How can a protein grip a surface that mixes greasy side chains, histidines and charges of both signs? That is the chemical problem posed by this site, formed by helices and loops of an Rrf2 family transcriptional regulator from Hyphomicrobiales. The binder is a nanobody. Every structure here, and every gain, loss or tie, is a computed estimate rather than a measurement.

Target sequence: MKRDSRLSIVLHGLLHMQAQGKPMTSAELALCMDTNPVVVRRTMAGLRENGLVSSEKGHGGGWTIARPLAGISLLDIHESLGEPDVVGFSNKDESPGCLIERAVNRELDAAMDEMRAVFTARMRAITLADIWDSVREPFNAHHNYRKDHPDDA

Starting nanobody: QVQLQESGGGLVQTGGSLRLSCKASGRTSDVREMAWSRQAPGKQREFVASIRFLSGRTYYSGSVKGRFTVSRDNAKETVYLQMNDLKPEDSAVYYCAAREDLWPDFDLSTFDYWGRGTQVTVSS

Folding the sequences together gives this model.
């Protein structure tokens, strides 16, 4: 089973935005998302279109989270990135017994629907606040060190 | 824990070249980026160059861009710093560093593991 690395990369960027507490530029996000600013702008535009982030132009501008973290589910983010298949099957096989192939495909489709429903329900239940709560202590420790030792920055 | 071991330092004349190596061992599967930093006597430690493990992207400080090249072995356990056109101001202890997360900058405080350093001395 493949995990969607786009979701993980975007969550990493959103958590840095939360930890910074101020707008982040596409260039800064590109560094923590391990990509280029063009890809960041495209990705963030999709999230902005769905009301998850906002942007400001000019000096001191950048991307910010647009809603309380508790109001942003993993499903909201996933849907803003497009719809990769959770489990991918291709039923391209040609069979002389179309009746048997249709019966098999019906059972496989039902199993995939059940799997998609479980995935969707779990992603709807997990919020960005839940994820932030699980990681914020390590993030805050790093930022406090930088504040306490400015010469090392 | 990750252990880092630098090698390849030494004495070289101005205009010369050196190649530093950093071998990583231990729990290296979580390392996302390795970097080189340096510290000259009486100066602050500064970022030199880094390489991202997933993307292969490389980054350089302005003082070394165009002269230094960071690269990674296909085996993914060793990072190199090729230093060309060396100048006396490049003389420093060079440190290898690694981090398990990616950050929006190259602040040295965000690096989790450090080597012991290797001396590079560039003579006139």
């Amino acid at each position: 089973m493949k995990r969607d690395s786009r979701l993980s990369i975007v969550l990493h960027g959103l958590l840095h935005m939360q930890a910074q507490g101020k707008p982040m530029t596409s260039a800064e996000l590109a560094l923590c998302m391990d990509t280029n600013p063009v890809v960041v702008r495209r990705t963030m535009a999709g999230l902005r279109e769905n009301g998850l982030v906002s942007s400001e132009k000019g000096h001191g501008g950048g991307w910010t989270i647009a809603r309380p973290l508790a109001g942003i589910s993993l499903l909201d983010i996933h849907e803003s990135l497009g719809e990769p298949d959770v489990v991918g099957f291709s039923n391209k096989d040609e069979s002389p017994g179309c009746l048997i192939e249709r019966a098999v495909n019906r059972e496989l489709d039902a199993a995939m629907d059940e799997m998609r429903a479980v995935f969707t329900a779990r992603m709807r239940a997990i919020t960005l606040a839940d994820i932030w709560d699980s990681v914020r202590e390590p993030f805050n420790a790093h930022h406090n060190y930088r504040k306490d030792h400015p010469d090392d920055a | 824990q990750v252990q880092l071991q630098e090698s390849g330092g030494g004495l070289v004349q101005t205009g010369g070249s050196l190649r530093l190596s950093c071998k990583a061992s231990g729990r290296t599967s979580d390392v996302r980026e390795m970097a080189w930093s340096r510290q000259a006597p009486g100066k602050q430690r500064e970022f030199v160059a880094s390489i991202r493990f997933l993307s292969g992207r490389t980054y350089y400080s302005g003082s070394v861009k165009g002269r230094f090249t960071v690269s990674r072995d296909n085996a993914k356990e060793t990072v190199y710093l090729q230093m060309n056109d060396l100048k006396p101001e490049d003389s420093a202890v060079y440190y290898c560093a690694a981090r398990e997360d990616l950050w929006p900058d190259f602040d040295l405080s965000t690096f989790d593991y450090w080597g012991r350093g290797t001396q590079v001395t560039v003579s006139s």

Numbering is sequential along each chain, without an antibody scheme. Residues belong to the binder unless marked as the target's. Each variant is built on and compared with the best design so far, called the incumbent.

## Variant 1

Problem. In CDR3, L102 packs against target C32 and D34, and its backbone hydrogen-bonds to target H12 and H16. D105 forms a salt bridge with target R146. Is predicted binding weaker or stronger with L102→A and D105→Y?

Solution. Much weaker, with no reliable pose. Lost packing or lost charge pairing could be responsible.

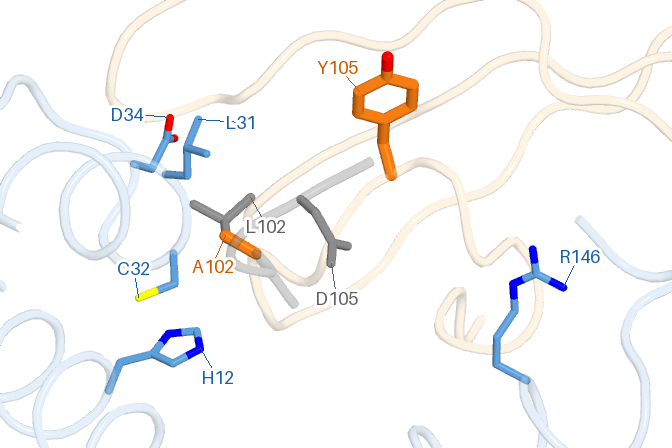
L102→A and D105→Y near target H12, C32, D34 and R146, with old side chains gray, new ones orange and target residues blue. Here and below, any dashes link polar atoms that lie close in one sampled model; the discussion ignores those that don't recur across predictions.

## Variant 2

Problem. D112 in CDR3 only grazes target H142. What affinity change is expected from D112→P?

Solution. A large decrease, and no dependable pose. So slight a contact cannot explain this, but proline restricts the backbone and may distort the loop.

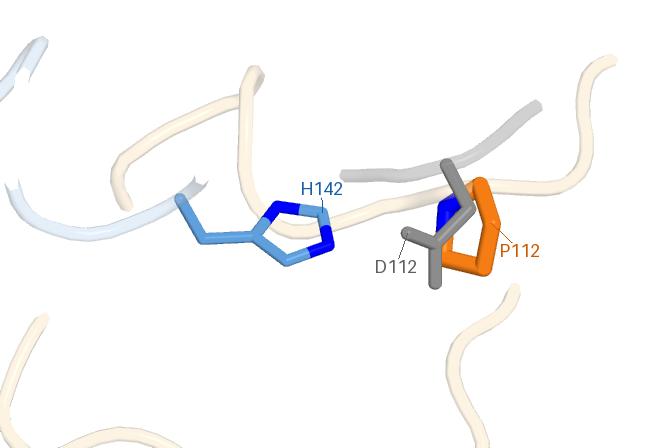
D112→P beside target H142.

## Variant 3

Problem. W103 in CDR3 rests on target H16, F139 and H142, while D105 pairs with target R146. Would W103→F with D105→S hurt predicted binding?

Solution. No, there is likely no real effect, and the incumbent stays. F103 packs against target H16 and H143, while S105 just brushes target L31. A smaller ring apparently serves, and the salt bridge seems dispensable in this combination.

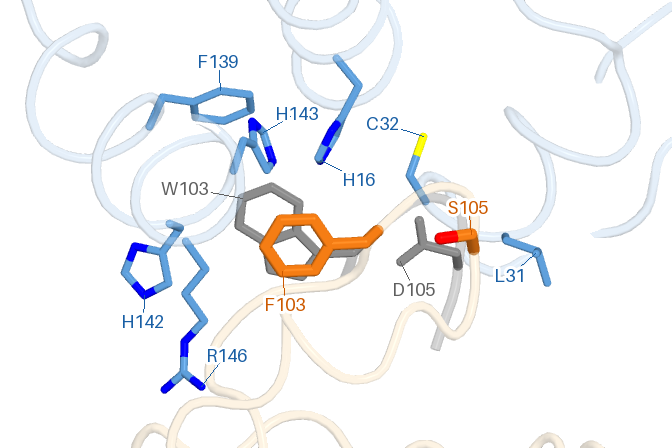
W103→F and D105→S among target H16, L31, F139, H142, H143 and R146.

## Variant 4

Problem. D101 in CDR3 lightly touches target H12. Does D101→N improve computed binding over the incumbent?

Solution. No, it declines sharply, leaving the pose uncertain. Asparagine is nearly the same size, so the acid group probably matters, either to the histidine or to the loop's own shape.

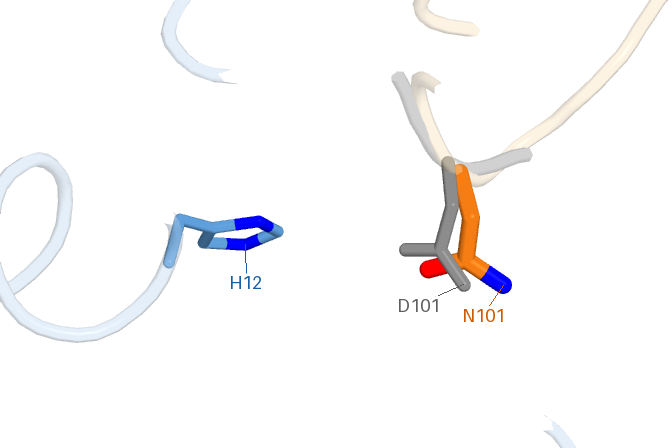
D101→N beside target H12.

## Variant 5

Problem. Y59 in CDR2 lies against target L31, and L102 against target C32 and D34. Does modelled binding go down after Y59→W and L102→I?

Solution. Yes, steeply, and no convincing pose emerges. Either the larger ring or isoleucine's branch near the backbone may fit poorly.

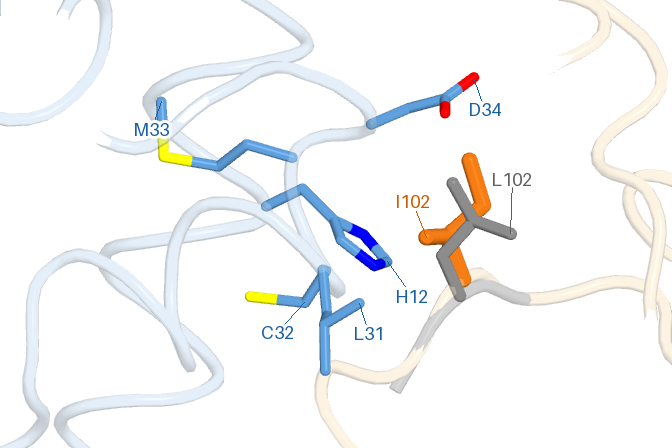
L102→I near target H12 and L31 through D34, with the variant overlaid on the earlier design's pose.

## Variant 6

Problem. S55 in CDR2 hydrogen-bonds to target D34. Does S55→Y reduce the predicted hold?

Solution. Yes, greatly, and the binder cannot be placed with confidence. Tyrosine carries its hydroxyl much farther out, so it probably loses the bond and crowds the target's loop.

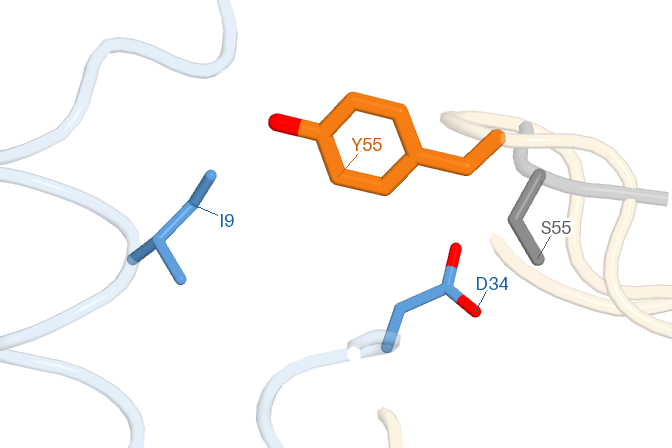
S55→Y near target I9 and D34.

## Variant 7

Problem. R52 in CDR2 hydrogen-bonds to the backbone of target L31, and both packs and forms a salt bridge with target D34. L102 also touches that aspartate. Is R52→Y with L102→D predicted to bind more weakly or more strongly?

Solution. Far more weakly, with no trustworthy pose. Removing a positive charge and adding a negative one near target D34 is plausibly unfavorable, though neither mutation is isolated.

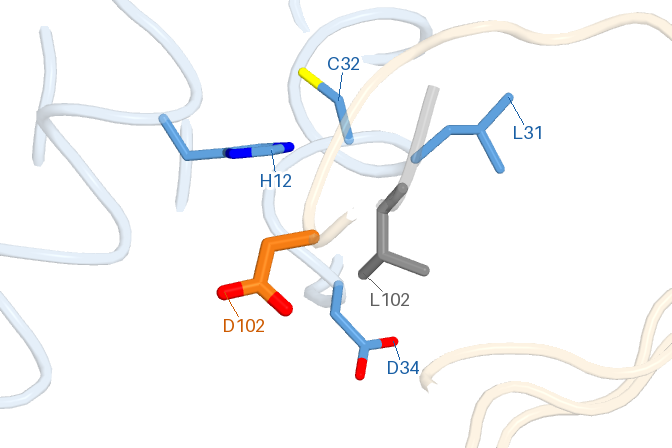
L102→D near target H12, L31, C32 and D34, with the variant superimposed on the earlier design's pose.

## Variant 8

Problem. R52 still reaches target D34 and the backbone of target L31. What is the expected affinity change for R52→K alone?

Solution. An increase, making this the incumbent. K52 keeps the hydrogen bond and the packing but loses the salt bridge. The contacts do not explain the gain; perhaps the slimmer side chain fits more easily.

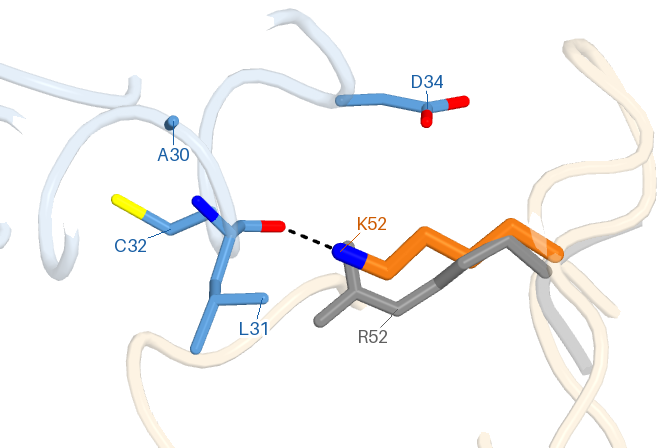
R52→K beside target A30, L31, C32 and D34.

## Variant 9

Problem. T110 in CDR3 makes glancing contact with target H142. Would T110→D hurt modelled binding?

Solution. Yes, badly. D110 gains a hydrogen bond to target H142 and a salt bridge with target R146, and L54 in CDR2 gains contact with target D34. However, K52 loses its hydrogen bond, and R57 loses its salt bridge to target D34 and its packing on target T35. The local gains seem to come at CDR2's expense.

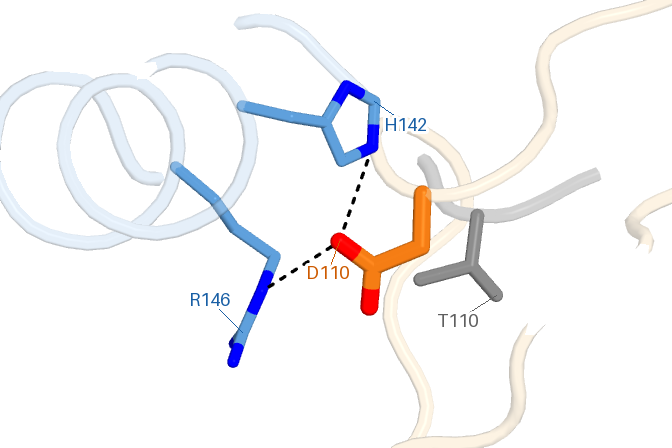
T110→D near target H142 and R146.

## Variant 10

Problem. D30 in CDR1 has no persistent target contact, whereas K52 engages target L31 and D34. Do D30→N and K52→H improve predicted binding?

Solution. No, it falls a long way, and the pose is unresolved. Histidine, shorter and mostly neutral, may miss the backbone that lysine reaches, but D30→N could contribute too.

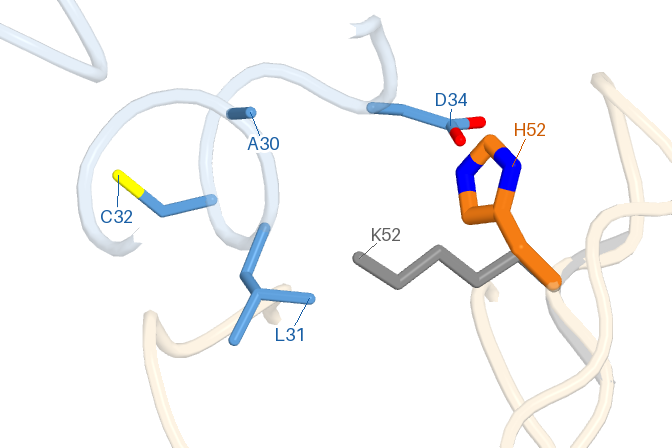
K52→H near target A30, L31, C32 and D34, with the variant placed on the earlier design's pose.

## Variant 11

Problem. R57 in CDR2 pairs with target D34 and rests on target T35. D107 in CDR3 pairs with target R146. Does computed binding go down after R57→Y and D107→Y?

Solution. No, it goes up, and both mutations enter the incumbent. Y57 packs against target T35 and N36, hydrogen-bonding to the latter. Y107 lies against target H142, Y145, R146 and D152 and hydrogen-bonds to the backbone of target H149. The pose shifts: L54 reaches target I9, while D101 and L102 lose hydrogen bonds to target H12. Broad ring packing with polar bonds seems to outweigh the salt bridges, though neither tyrosine can be credited alone.

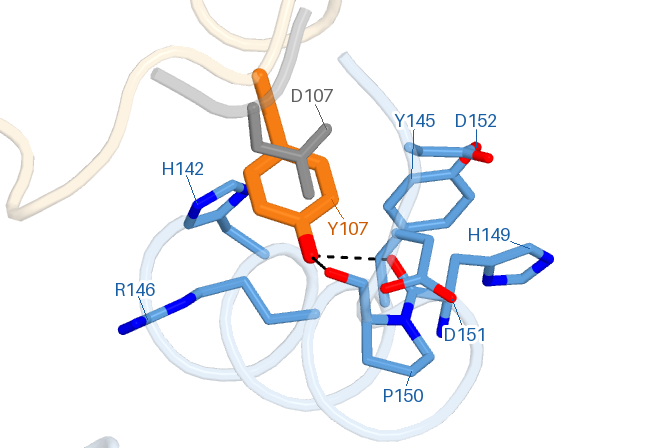
D107→Y among target H142, Y145, R146 and H149 through D152.

## Variant 12

Problem. D30 now grazes target R3, and Y107 spans the target patch around Y145 and R146. Do D30→L and Y107→R reduce the expected hold?

Solution. Yes, it is reduced. L30 finds no lasting contact, and R107 trades the ring's broad contacts for a place against target R146. Repulsion between these arginines is a likely contributor, and L54 also loses packing.

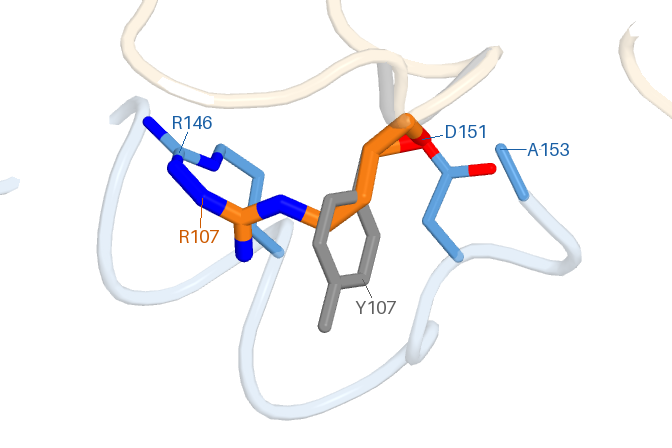
Y107→R near target R146, D151 and A153, with the old binder overlaid on the new pose.

## Variant 13

Problem. Y59 covers target L31. L102 now packs against target H12, C32 and M33, with its backbone bonded to target H16. Is predicted binding weaker or stronger with Y59→E and L102→V?

Solution. Much weaker, without a credible pose. Glutamate is a poor partner for leucine, and valine has less reach, so either may spoil hydrophobic packing.

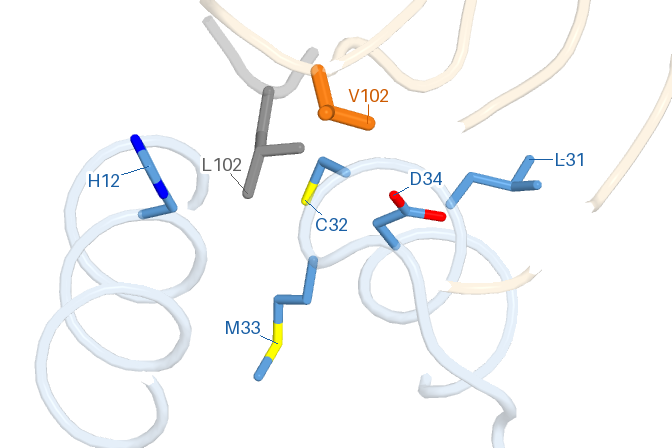
L102→V near target H12 and L31 through D34.

## Variant 14

Problem. Y59 still lies on target L31. What affinity change is expected from Y59→N alone?

Solution. A decrease. N59 scarcely reaches the leucine, suggesting that tyrosine's ring supplies useful nonpolar cover.

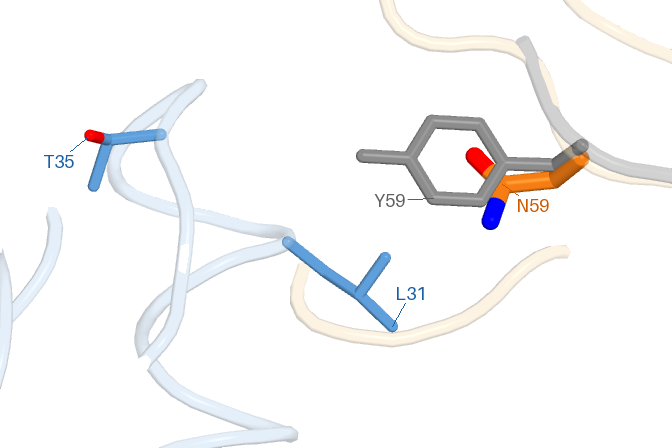
Y59→N near target L31 and T35.

## Variant 15

Problem. D105 hydrogen-bonds to target H142 and pairs with target R146. Y107 packs nearby and bonds to the backbone of target H149. Would D105→E with Y107→F hurt predicted binding?

Solution. Yes, severely, and no firm pose is found. The missing hydroxyl or the longer acid may be at fault. Since position 105 earlier accepted serine, its charge alone is an unlikely explanation.

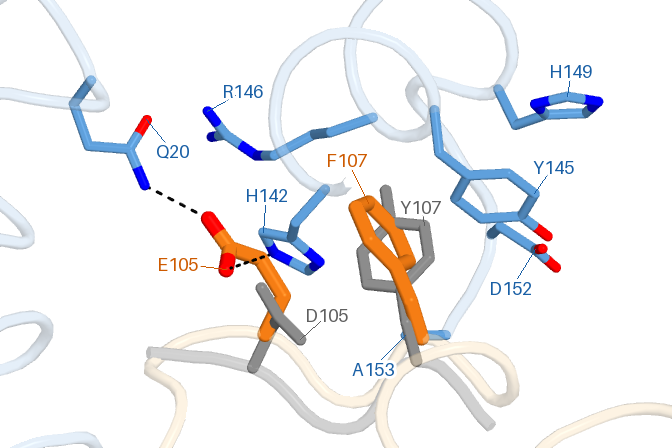
D105→E and Y107→F near target H142, Y145, R146, H149 and D152.

## Variant 16

Problem. In CDR2, L54 packs against target D4, I9 and D34. Its backbone hydrogen-bonds to target D34, as do the backbone and side chain of S55. Do L54→R and S55→T improve modelled binding?

Solution. Yes, and both are kept. R54 still touches target I9 and adds a hydrogen bond to the backbone of target D34, while T55 preserves serine's bonds. L102 also regains its bond to target H12. The pair probably fastens the target's loop more securely, though their shares are unknown.

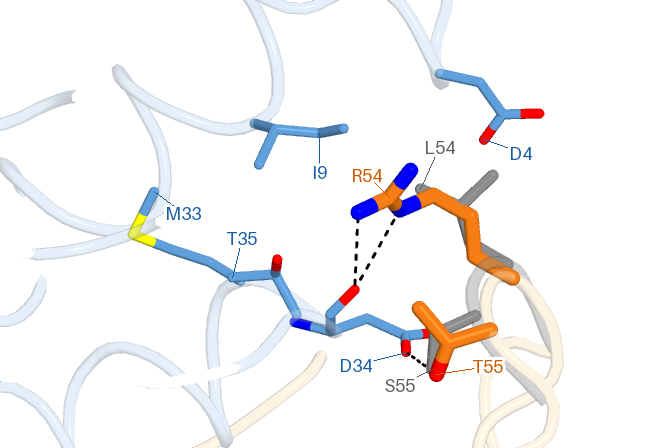
L54→R and S55→T near target D4, I9, M33, D34 and T35.

## What the target wants

The best design overall carries R52→K, L54→R, S55→T, R57→Y and D107→Y. It is predicted to bind far better than the start, with a confidently modelled interface.

Final nanobody: QVQLQESGGGLVQTGGSLRLSCKASGRTSDVREMAWSRQAPGKQREFVASIKFRTGYTYYSGSVKGRFTVSRDNAKETVYLQMNDLKPEDSAVYYCAAREDLWPDFYLSTFDYWGRGTQVTVSS

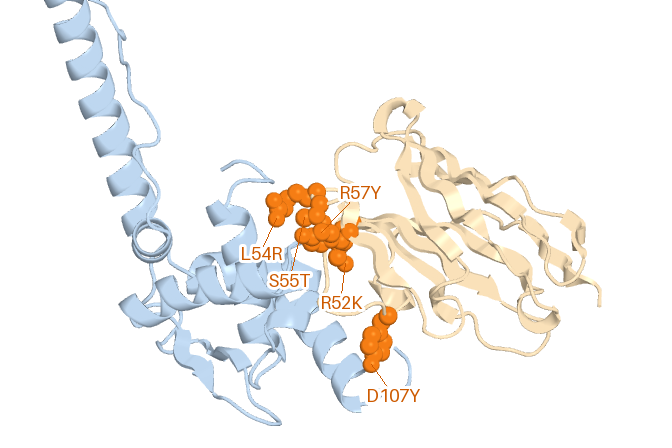
The final complex, with the target pale blue, the binder pale orange and side chains that differ from the start as orange spheres.

Along target L31 through N36, the predictions favor a CDR2 rich in hydrogen-bond donors: lysine at 52, arginine at 54 together with a small hydroxyl side chain at 55, and tyrosines at 57 and 59.

In CDR3, they favor leucine at 102 beside target C32, an aromatic ring at 103 against target H16, and tyrosine at 107 across target H142, Y145 and R146. Every variant replacing L102 fares far worse, although each carries another mutation. P104 and F106 add packing but are untested. Aspartate is preferred at 101, while 105 accepts serine alongside F103.

The predictions argue against bulk at 55, a small polar residue at 59, an acid at 110, proline at 112 and probably a positive charge at 107. They give little reason to chase salt bridges here, favoring close packing and hydrogen bonds to the target's backbone.